What a nanobody needs to hold the sulfurtransferase subunit TusB

Target, the sulfurtransferase complex subunit TusB from Kushneria (possibly one domain of it): MNTLHLVNRSPFATRILDELAAAVCEGDHVLLIEDGVYAACGTALSDFPKGIKLWALEEDCVSRGIVPSEFPKRVDMAGFVDLTARAHRCVSWF
Starting binder, a 120-residue nanobody: QVQLQESGGGLVQPGGSLRLSCTASESISDIFRMGWYRQISGKERELVARIFSRSGGTDYSDSVKGRFTITRDNTKNTVYLQMNSLKRGDTAVYYCNADFYEPSTDDDIWGQGTQVTVSS

Modelled complex:
């Protein structure tokens, strides 16, 4: 059983990543959208729990000028749809 | 251990066509998406096209839209890149890539690369 966690708030403006890290289970996916993609900058995700797949929405990264990197990996809207279709449940951290 | 085998590269004149193939060594897997990246000499590797295993959705770089088409054959664990209207600027080493859904397989895998040269 796996959950897709959607995060749209910046780690620079909230403690959302701390709350999320406490809630994720092995096999879960996290998708950063909107201002959540700022977590892809710097080291905000470096201590995140193991066994979790982390993604950032490409459209939101491009619109914010976030330079491509290997971590977190990117998905576009087609990838977002695919992740949603595979997940047992989706949880929004808005 | 999944391995990727590419084929179909070669030398072609401008305006010509090539079809690349990439086959994954195992038939059933948690492959999330497969695709093609290329490395033009002196530049960083860039996305060309990719296809998502479950939905069949596709993504193309702007430089190849309308000229390249990615398709898949799930019965053969194979993706194809049909490259039409080739230009000298398409000359590169083309790499197949597969990425996985399950977090326990964090690293994606890459093929060895196949050379495409567009020259006359």
């Amino acid at each position: 059983m796996n959950t897709l966690h959607l995060v749209n708030r910046s780690p620079f403006a909230t403690r959302i990543l701390d709350e999320l890290a406490a809630a994720v289970c092995e096999g879960d996916h996290v998708l950063l959208i909107e201002d959540g993609v700022y977590a892809a900058c710097g080291t905000a995700l470096s201590d995140f729990p193991k066994g979790i797949k982390l993604w950032a929405l490409e459209e939101d990264c491009v619109s914010r000028g976030i330079v491509p990197s290997e971590f977190p990996k990117r998905v576009d809207m087609a990838g977002f749809v695919d992740l949603t279709a595979r997940a047992h449940r989706c949880v929004s951290w808005f | 251990q999944v391995q990727l085998q590419e084929s179909g590269g070669g030398l072609v004149q401008p305006g010509g066509s090539l079809r690349l193939s990439c086959t994954a060594s195992e038939s059933i897997s948690d492959i999330f998406r497969m695709g093609w990246y290329r490395q033009i000499s002196g530049k960083e590797r860039e996305l060309v096209a990719r296809i998502f295993s479950r939905s069949g959705g596709t993504d193309y770089s702007d430089s190849v839209k309308g000229r390249f088409t990615i398709t898949r054959d799930n019965t053969k664990n194979t993706v194809y890149l049909q490259m039409n209207s080739l230009k000298r600027g398409d000359t590169a080493v083309y790499y197949c890539n597969a990425d996985f859904y399950e977090p326990s397989t964090d690293d994606d895998i890459w093929g060895q690369g196949t050379q495409v040269t567009v020259s006359s």

Both chains are numbered sequentially from their first residue, so the nanobody positions don't follow an antibody numbering scheme. All the poses and verdicts below are computed, not measured.

The site on the target is a mixed patch. Strand residues N2, H29, K53, W55, K73, R74 and V75 form one part, and a helix running from A78 through G79, D82 and L83 to R86 forms another. Loop residues such as G27, G51, I52 and D76 fill the edges. It therefore offers basic spots (K53, K73, R86), acidic ones (D76, D82) and a greasy area around W55, V75 and L83. The nanobody meets it with its three variable loops, CDR1, CDR2 and CDR3.

Each round mutates the baseline, meaning the best design so far, and asks how predicted binding responds. A new design becomes the baseline only if it ranks higher.

Round 1. Does R to H at position 54 with F to Y at position 100 compromise binding relative to the baseline? Prediction: yes, it compromises it, and the starting design stays the baseline. In CDR2, R54 bonds through its backbone to the target's D82, while its side chain bonds to the backbone of A85 and lies against A85 and R86. F100, in CDR3, offers a backbone bond to K53. The model finds no trustworthy placement for the variant, so there are no new contacts to compare. Perhaps histidine, being shorter than arginine, can't cover the same ground.

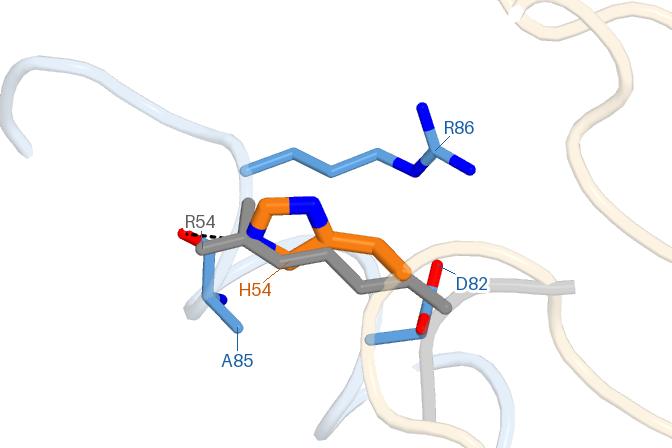
R54H on the binder, old side chain in gray and new one in orange, with target residues D82, A85 and R86 in blue. These views use one predicted model apiece and draw its polar contacts as dashes; a bond that most other predictions lack is treated as absent in the text.

Round 2. Characterise the binding outcome of S to N at position 55, P to M at position 103 and T to F at position 105. Prediction: badly impaired binding, so the baseline is unchanged. S55 gives a backbone bond to the target's D82, P103 nestles against G27, G51, I52 and K53, and T105 makes only slight contact with K53. The variant yields no reliable pose. One possible reason is that methionine, longer and more flexible than proline, suits the space beside those loop residues poorly.

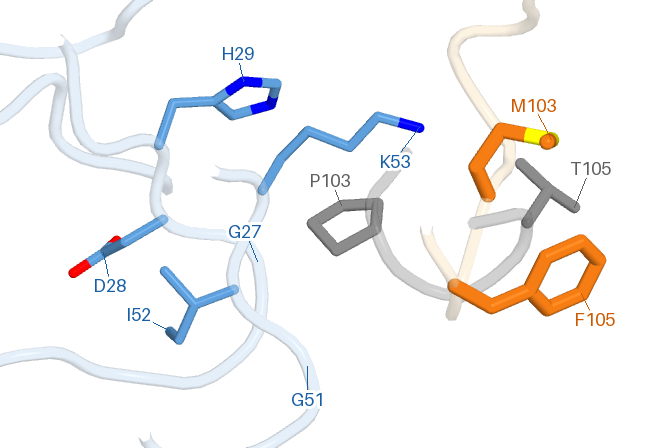
P103M and T105F, laid onto the earlier design's pose, near target residues G27, D28, H29, G51, I52 and K53.

Round 3. What's the likely effect of R to D at position 54, Y to P at position 101 and T to I at position 105? Prediction: likely a large loss in binding, and the baseline holds. R54 works against D82, A85 and R86 as before. Y101, in CDR3, bonds to N2 with its side chain and to H29 with its backbone, and its ring rests on H29, L83 and R86. T105 matters little by contact. No dependable interface emerges afterwards. A likely contributor is charge, since D54 would set an acid near the target's acidic D82.

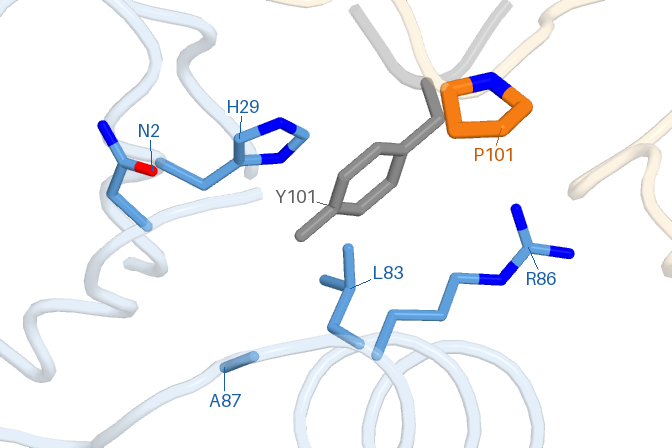
Y101P on the binder, with target residues N2, H29, L83, R86 and A87.

Round 4. Can you tell me, please, whether binding to the target gets worse or better with Y to F at position 101 and P to K at position 103? Prediction: much worse, most likely, and the baseline remains in place. Phenylalanine keeps the ring of Y101 but has no hydroxyl with which to bond to N2. P103 had been a compact neighbour to G27, G51, I52 and K53. The model can't place this variant with confidence. Lysine at 103 would bring a positive charge close to the target's K53, which may be part of the trouble.

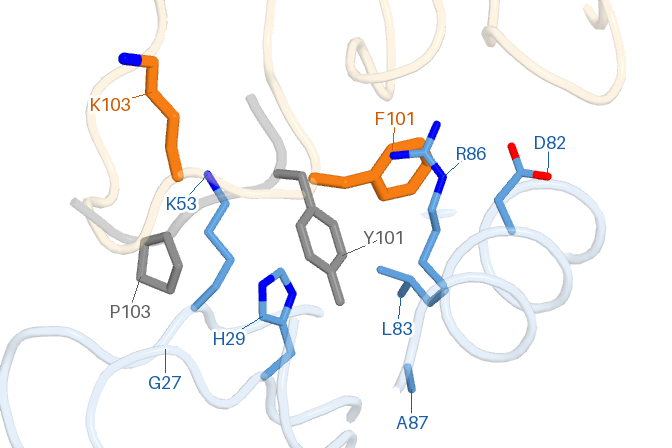
Y101F and P103K on the binder, with target residues G27, H29, K53, D82, L83, R86 and A87.

Round 5. Does the combination of I to D at position 31, F to I at position 32 and T to M at position 105 compromise binding relative to the baseline? Prediction: yes, severely, and nothing is carried forward. F32, in CDR1, fills the greasy part of the site, touching W55, V75, D82, L83 and R86. I31 and T105 have only light contact, with R86 and K53 respectively. The new pose is too uncertain to read. Isoleucine is greasy too, but it lacks the flat aromatic ring that F32 lays against this patch, which may explain some of the loss.

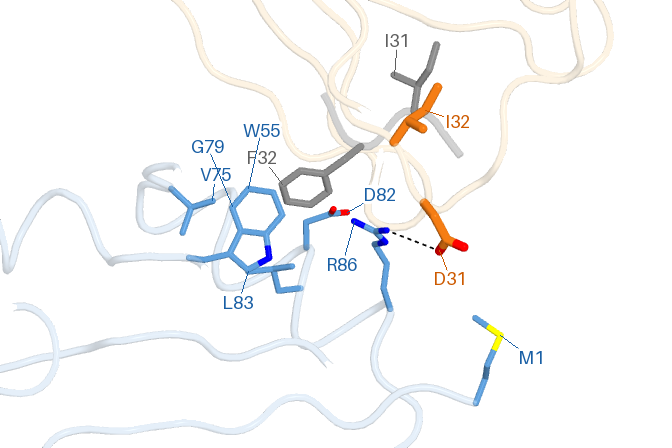
I31D and F32I on the binder, with target residues M1, W55, V75, G79, D82, L83 and R86.

Round 6. Characterise the binding outcome of S to A at position 53 with D to A at position 99. Prediction: strongly impaired binding, leaving the baseline as it was. S53 sits lightly by the target's D82 and R86. D99, in CDR3, has the larger role, with salt bridges to both K53 and K73. Once again no credible pose results. The plainest inference is that alanine leaves those two lysines without their acidic partner.

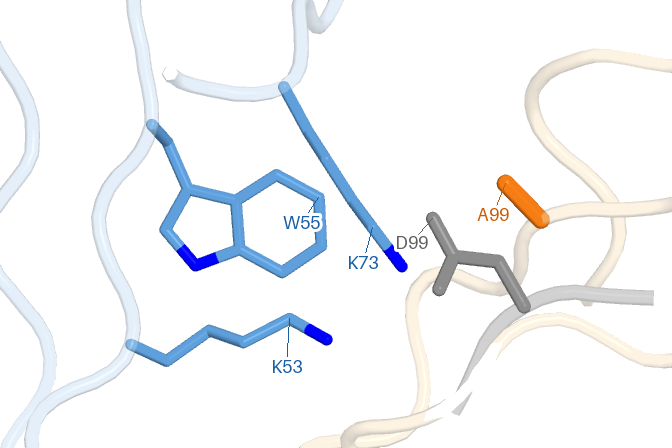
D99A on the binder, with target residues K53, W55 and K73.

Round 7. What's the likely effect of F to Y at position 32, R to V at position 33 and G to S at position 57? Prediction: likely a large loss in binding, with no change of baseline. F32 is the aromatic plug against W55, V75 and L83. The side chain of R33 bonds to the backbone of R74, and G57 only skims A78. The variant's placement can't be trusted, so the three mutations can't be separated. Tyrosine keeps a ring at 32 but adds a polar hydroxyl, which may be unwelcome in such greasy surroundings.

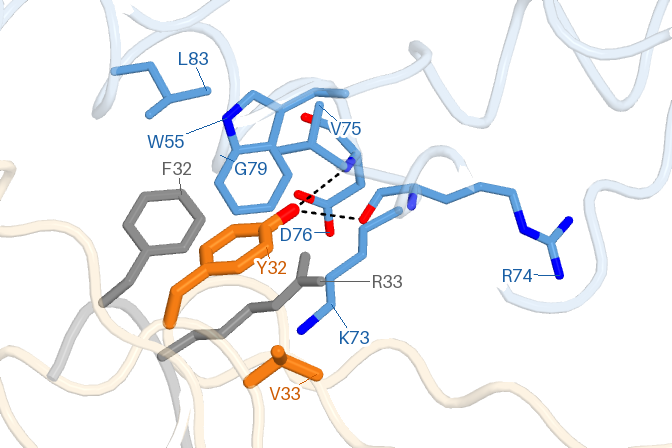
F32Y and R33V on the binder, with target residues W55, K73, R74, V75, D76, G79 and L83.

Round 8. Can you tell me, please, whether binding to the target gets worse or better with the variant carrying R to Q at position 50 and F to G at position 52? Prediction: far worse, most likely, so the baseline stands. R50 lies at the fringe, near the target's R74 and D76. F52, in CDR2, covers A78, G79 and D82 at the start of the helix. The variant offers no firm pose to inspect. Glycine has no side chain to cover that stretch, a reasonable suspect for the loss.

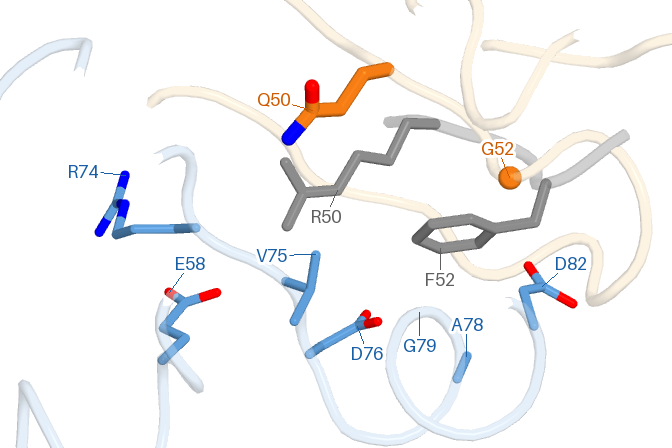
R50Q and F52G on the binder, with target residues E58, R74, V75, D76, A78, G79 and D82.

Round 9. Does a change of S to R at position 53, Y to T at position 101 and D to T at position 106 compromise binding relative to the baseline? Prediction: yes, heavily, and the baseline is kept. S53 and D106 touch the target only faintly, at D82 and R86 and at K53. Y101 is the well-connected one, reaching N2, H29, L83 and R86. No settled interface is predicted for the variant. Threonine retains a hydroxyl but is small and has no ring, so it probably can't cover what tyrosine did.

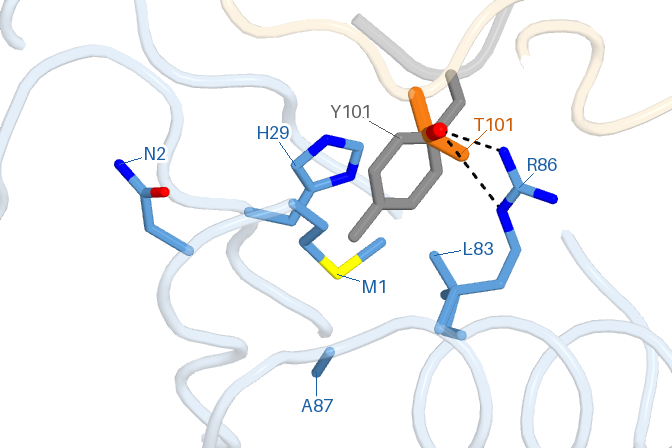
Y101T on the binder, with target residues M1, N2, H29, L83, R86 and A87.

Round 10. Characterise the binding outcome of R to D at position 50, D to F at position 99 and D to E at position 108. Prediction: greatly impaired binding, and the baseline doesn't move. D99 bridges to the target's K53 and K73, and D108 bridges to K73 as well. R50 remains a marginal contact near R74 and D76. The model commits to no pose. Phenylalanine at 99 has no charge to offer the lysines, a likely weakness, while the milder D108E keeps its acid and can't be judged on its own here.

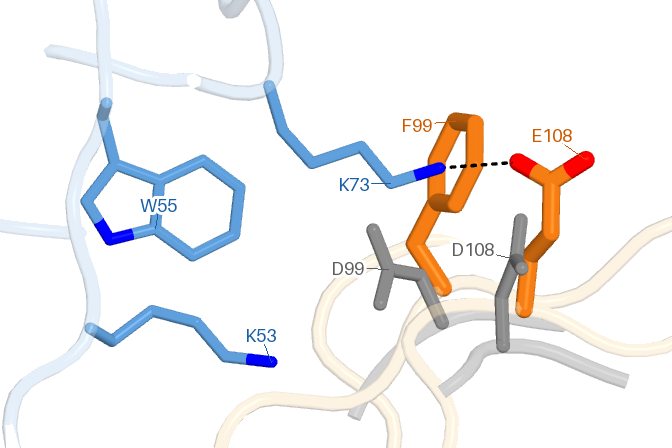
D99F and D108E on the binder, with target residues K53, W55 and K73.

Round 11. What's the likely effect of S to I at position 55, D to G at position 99 and Y to R at position 101? Prediction: likely a large loss in binding, and the baseline carries on unaltered. The mutations fall on S55, with its backbone bond to D82, on the lysine-bridging D99, and on Y101 with its contacts to N2, H29, L83 and R86. The resulting pose is unreliable. Arginine at 101 would put a positive charge near the target's R86, which may count against it.

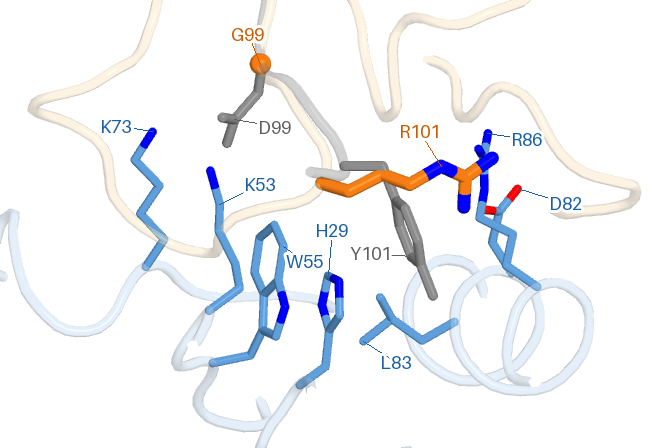
D99G and Y101R, laid onto the earlier design's pose, near target residues H29, K53, W55, K73, D82, L83 and R86.

Round 12. Can you tell me, please, whether binding to the target gets worse or better with F to Y at position 52 and F to I at position 100? Prediction: much better, most likely, and this variant becomes the new baseline. Y52 still covers A78, G79 and D82, and now also bonds to D76. I100 keeps the backbone bond to K53. Elsewhere, D30 gains a salt bridge with R86, while D99 loses its bridge to K53 but keeps the one to K73. The tyrosine hydroxyl, which phenylalanine lacks, plausibly helps beside acidic D76. Still, the two mutations arrive together, so neither can claim the gain.

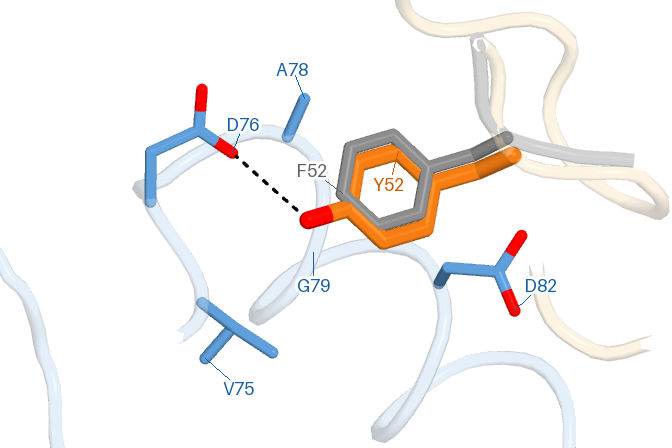
F52Y on the binder, with target residues V75, D76, A78, G79 and D82.

Round 13. Does the trio of R to G at position 33, I to T at position 100 and Y to H at position 101 compromise binding relative to the baseline? Prediction: yes, by a wide margin, so the round 12 design stays the baseline. This time there is a pose to read. G33 and T100 have no steady contact with the target, so the bonds to R74 and K53 are gone. H101 only grazes H29, K53 and R86. D99 recovers its bridge to K53 and R54 rests on A85, but this doesn't rescue the ranking. Histidine's smaller ring may be a poor stand-in for tyrosine.

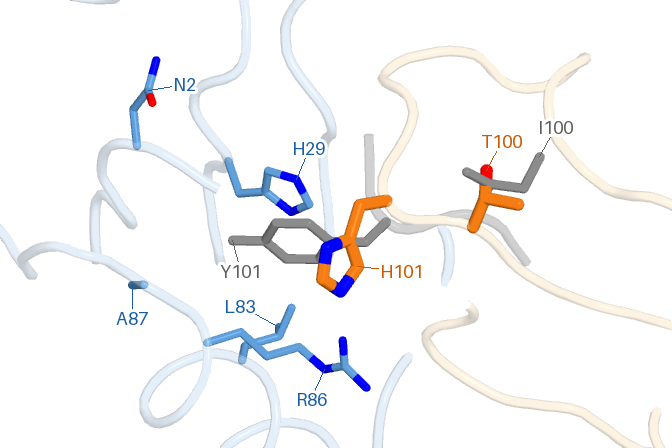
I100T and Y101H on the binder, with target residues N2, H29, L83, R86 and A87.

Round 14. Characterise the binding outcome of Y to K at position 52, S to R at position 53 and T to D at position 58. Prediction: severely impaired binding, and the baseline is retained. Y52 bonds to D76 and covers A78, G79 and D82, whereas S53 and T58 are peripheral, near D82 and R86 and near D76. The model no longer gives a pose worth interpreting. Lysine could in principle attract D76, but it has no aromatic ring to lay over A78 and G79, a possible reason for the loss.

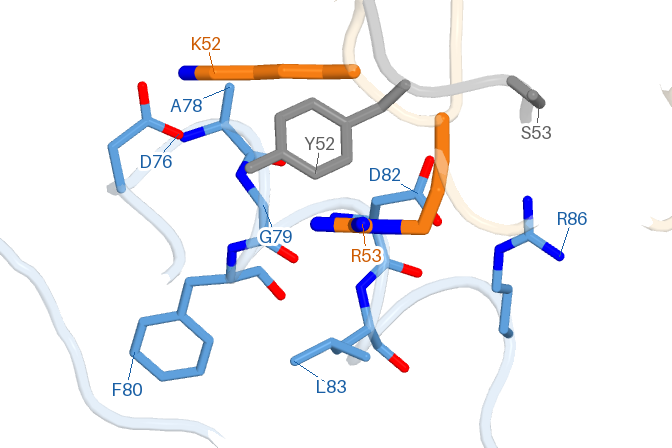
Y52K and S53R, laid onto the earlier design's pose, near target residues D76, A78, G79, F80, D82, L83 and R86.

Round 15. What's the likely effect of R to S at position 54 with G to S at position 57? Prediction: likely a loss in binding, though not among the largest, and the baseline stays. S54 now rests on D82, without arginine's backbone bond there or its contact with R86. S57 skims A78 just as glycine did. D30 also loses its salt bridge with R86, while F32 gains contact with G79 and Y52 with D76. Serine is short and uncharged, so it probably replaces arginine poorly in this charged corner.

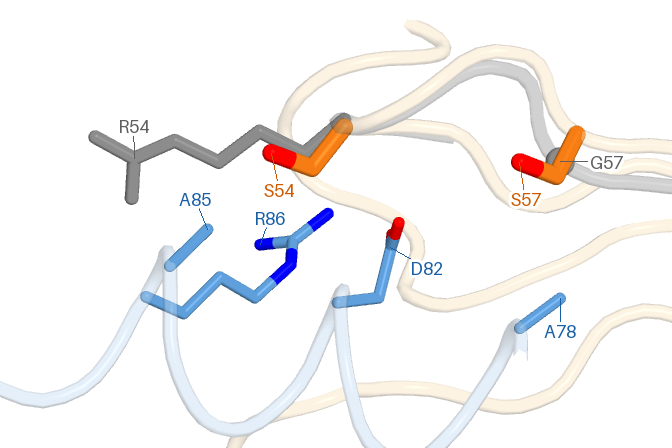
R54S and G57S on the binder, with target residues A78, D82, A85 and R86.

Round 16. Can you tell me, please, whether binding to the target gets worse or better with R to G at position 33, G to S at position 57 and E to D at position 102? Prediction: better, most likely, and the variant is the new baseline. G33 gives up the bond to the backbone of R74, S57 still skims A78, and D102 brushes G27 instead of K53. The visible gains lie elsewhere: framework residue R45 forms a salt bridge with E70, and Y52 bonds to the backbone of D76. Against that, R54 and S55 lose backbone bonds to D82, and E44 sits near like-charged E70. The R45 bridge may help, but the contacts don't show which mutation matters.

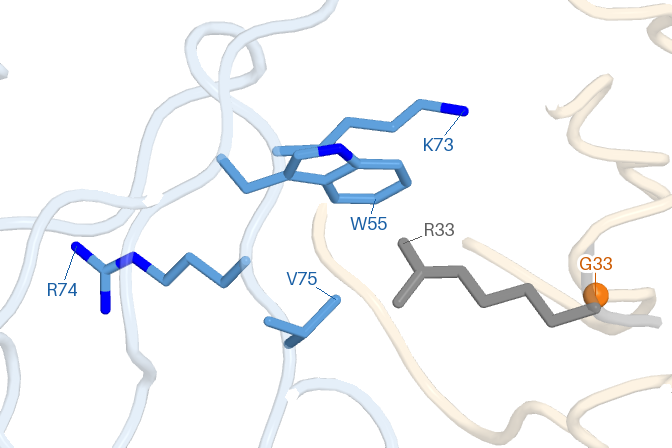
R33G on the binder, with target residues W55, K73, R74 and V75.

Round 17. Does I to R at position 31 with Y to R at position 101 compromise binding relative to the baseline? Prediction: yes, very much so, and the round 16 design remains the baseline. I31 now has a backbone bond to R86, and Y101 holds N2, H29 and R86. With both replaced, no convincing pose is found. Two added arginines would crowd positive charge around the target's R86, a plausible source of repulsion.

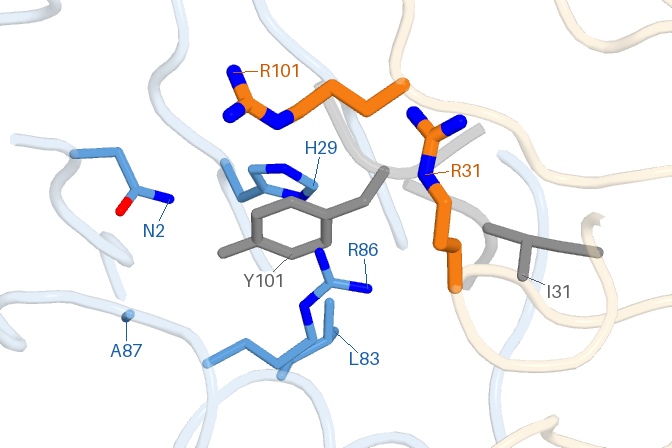
I31R and Y101R, laid onto the earlier design's pose, near target residues N2, H29, L83, R86 and A87.

Round 18. Characterise the binding outcome of D to N at position 99, Y to R at position 101 and D to T at position 108. Prediction: profoundly impaired binding, so the baseline is not replaced. In that baseline, D99 and D108 each bridge to both K53 and K73, and Y101 keeps its hold on N2, H29 and R86. The variant has no pose firm enough to analyse. Asparagine and threonine are polar but uncharged, so the two lysines would probably lose their acidic partners.

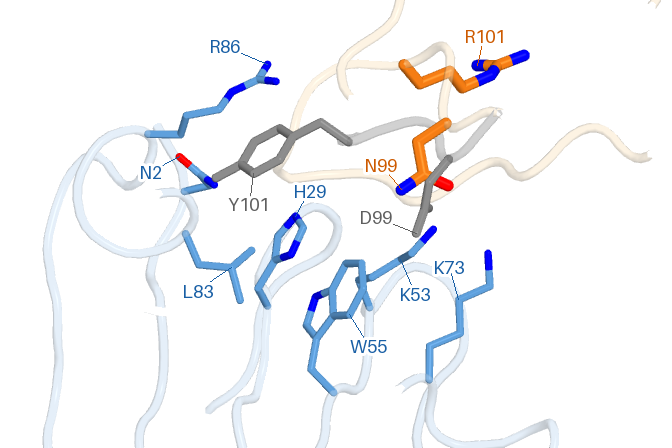
D99N and Y101R, laid onto the earlier design's pose, near target residues N2, H29, K53, W55, K73, L83 and R86.

The overall best is therefore the round 16 design, which carries R33G, F52Y, G57S, F100I and E102D and is predicted to bind far better than the start.

Final binder: QVQLQESGGGLVQPGGSLRLSCTASESISDIFGMGWYRQISGKERELVARIYSRSGSTDYSDSVKGRFTITRDNTKNTVYLQMNSLKRGDTAVYYCNADIYDPSTDDDIWGQGTQVTVSS

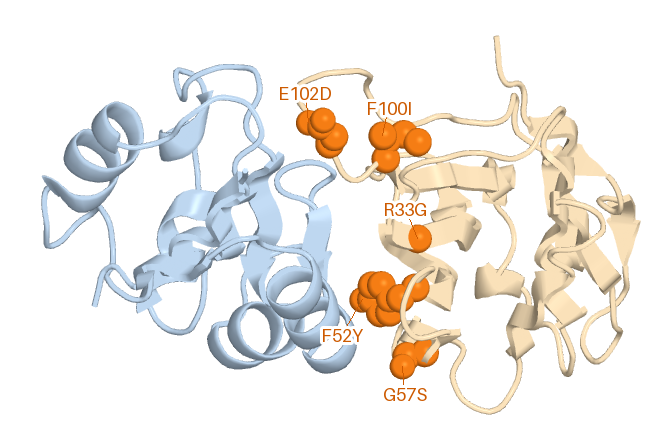
The whole final complex, target in pale blue and binder in pale orange, with the side chains that differ from the start shown as orange spheres.

What does this target want from a binder? The predictions favor acids facing K53 and K73. D99 bridges to both, and every uncharged replacement tried there ranks far worse, though always in company. D108 supports it, and losing its charge also coincides with a large loss.

They favor tyrosine at 101, for its ring against H29 and R86 and its bond to N2. Proline, phenylalanine, threonine, arginine and histidine all fare far worse there, again never alone. Phenylalanine is the best fit seen at 32, in the greasy area by W55, V75 and L83. At 52, an aromatic covering A78 and G79 looks right, and tyrosine can also bond to D76. Glycine and lysine appear only in losing variants.

Arginine at 54 suits acidic D82, where histidine, serine and aspartate all accompany losses. A compact proline at 103 fits between G27, G51, I52 and K53 better than the methionine or lysine variants do. At 100, isoleucine belongs to the winning line, while the tyrosine and threonine variants lose.

Position 33 is more forgiving. Glycine appears in both a losing and a winning variant, and in the final pose R50 bonds to the backbone of R74, as R33 once did. Serine at 57 is also tolerated in the final design.

What the predictions advise against is adding positive charge near K53 or R86, or taking acids away from the lysines. Two spots remain untested: E44 near E70 and D59 near D76 both place like charges close together, and no round changes either.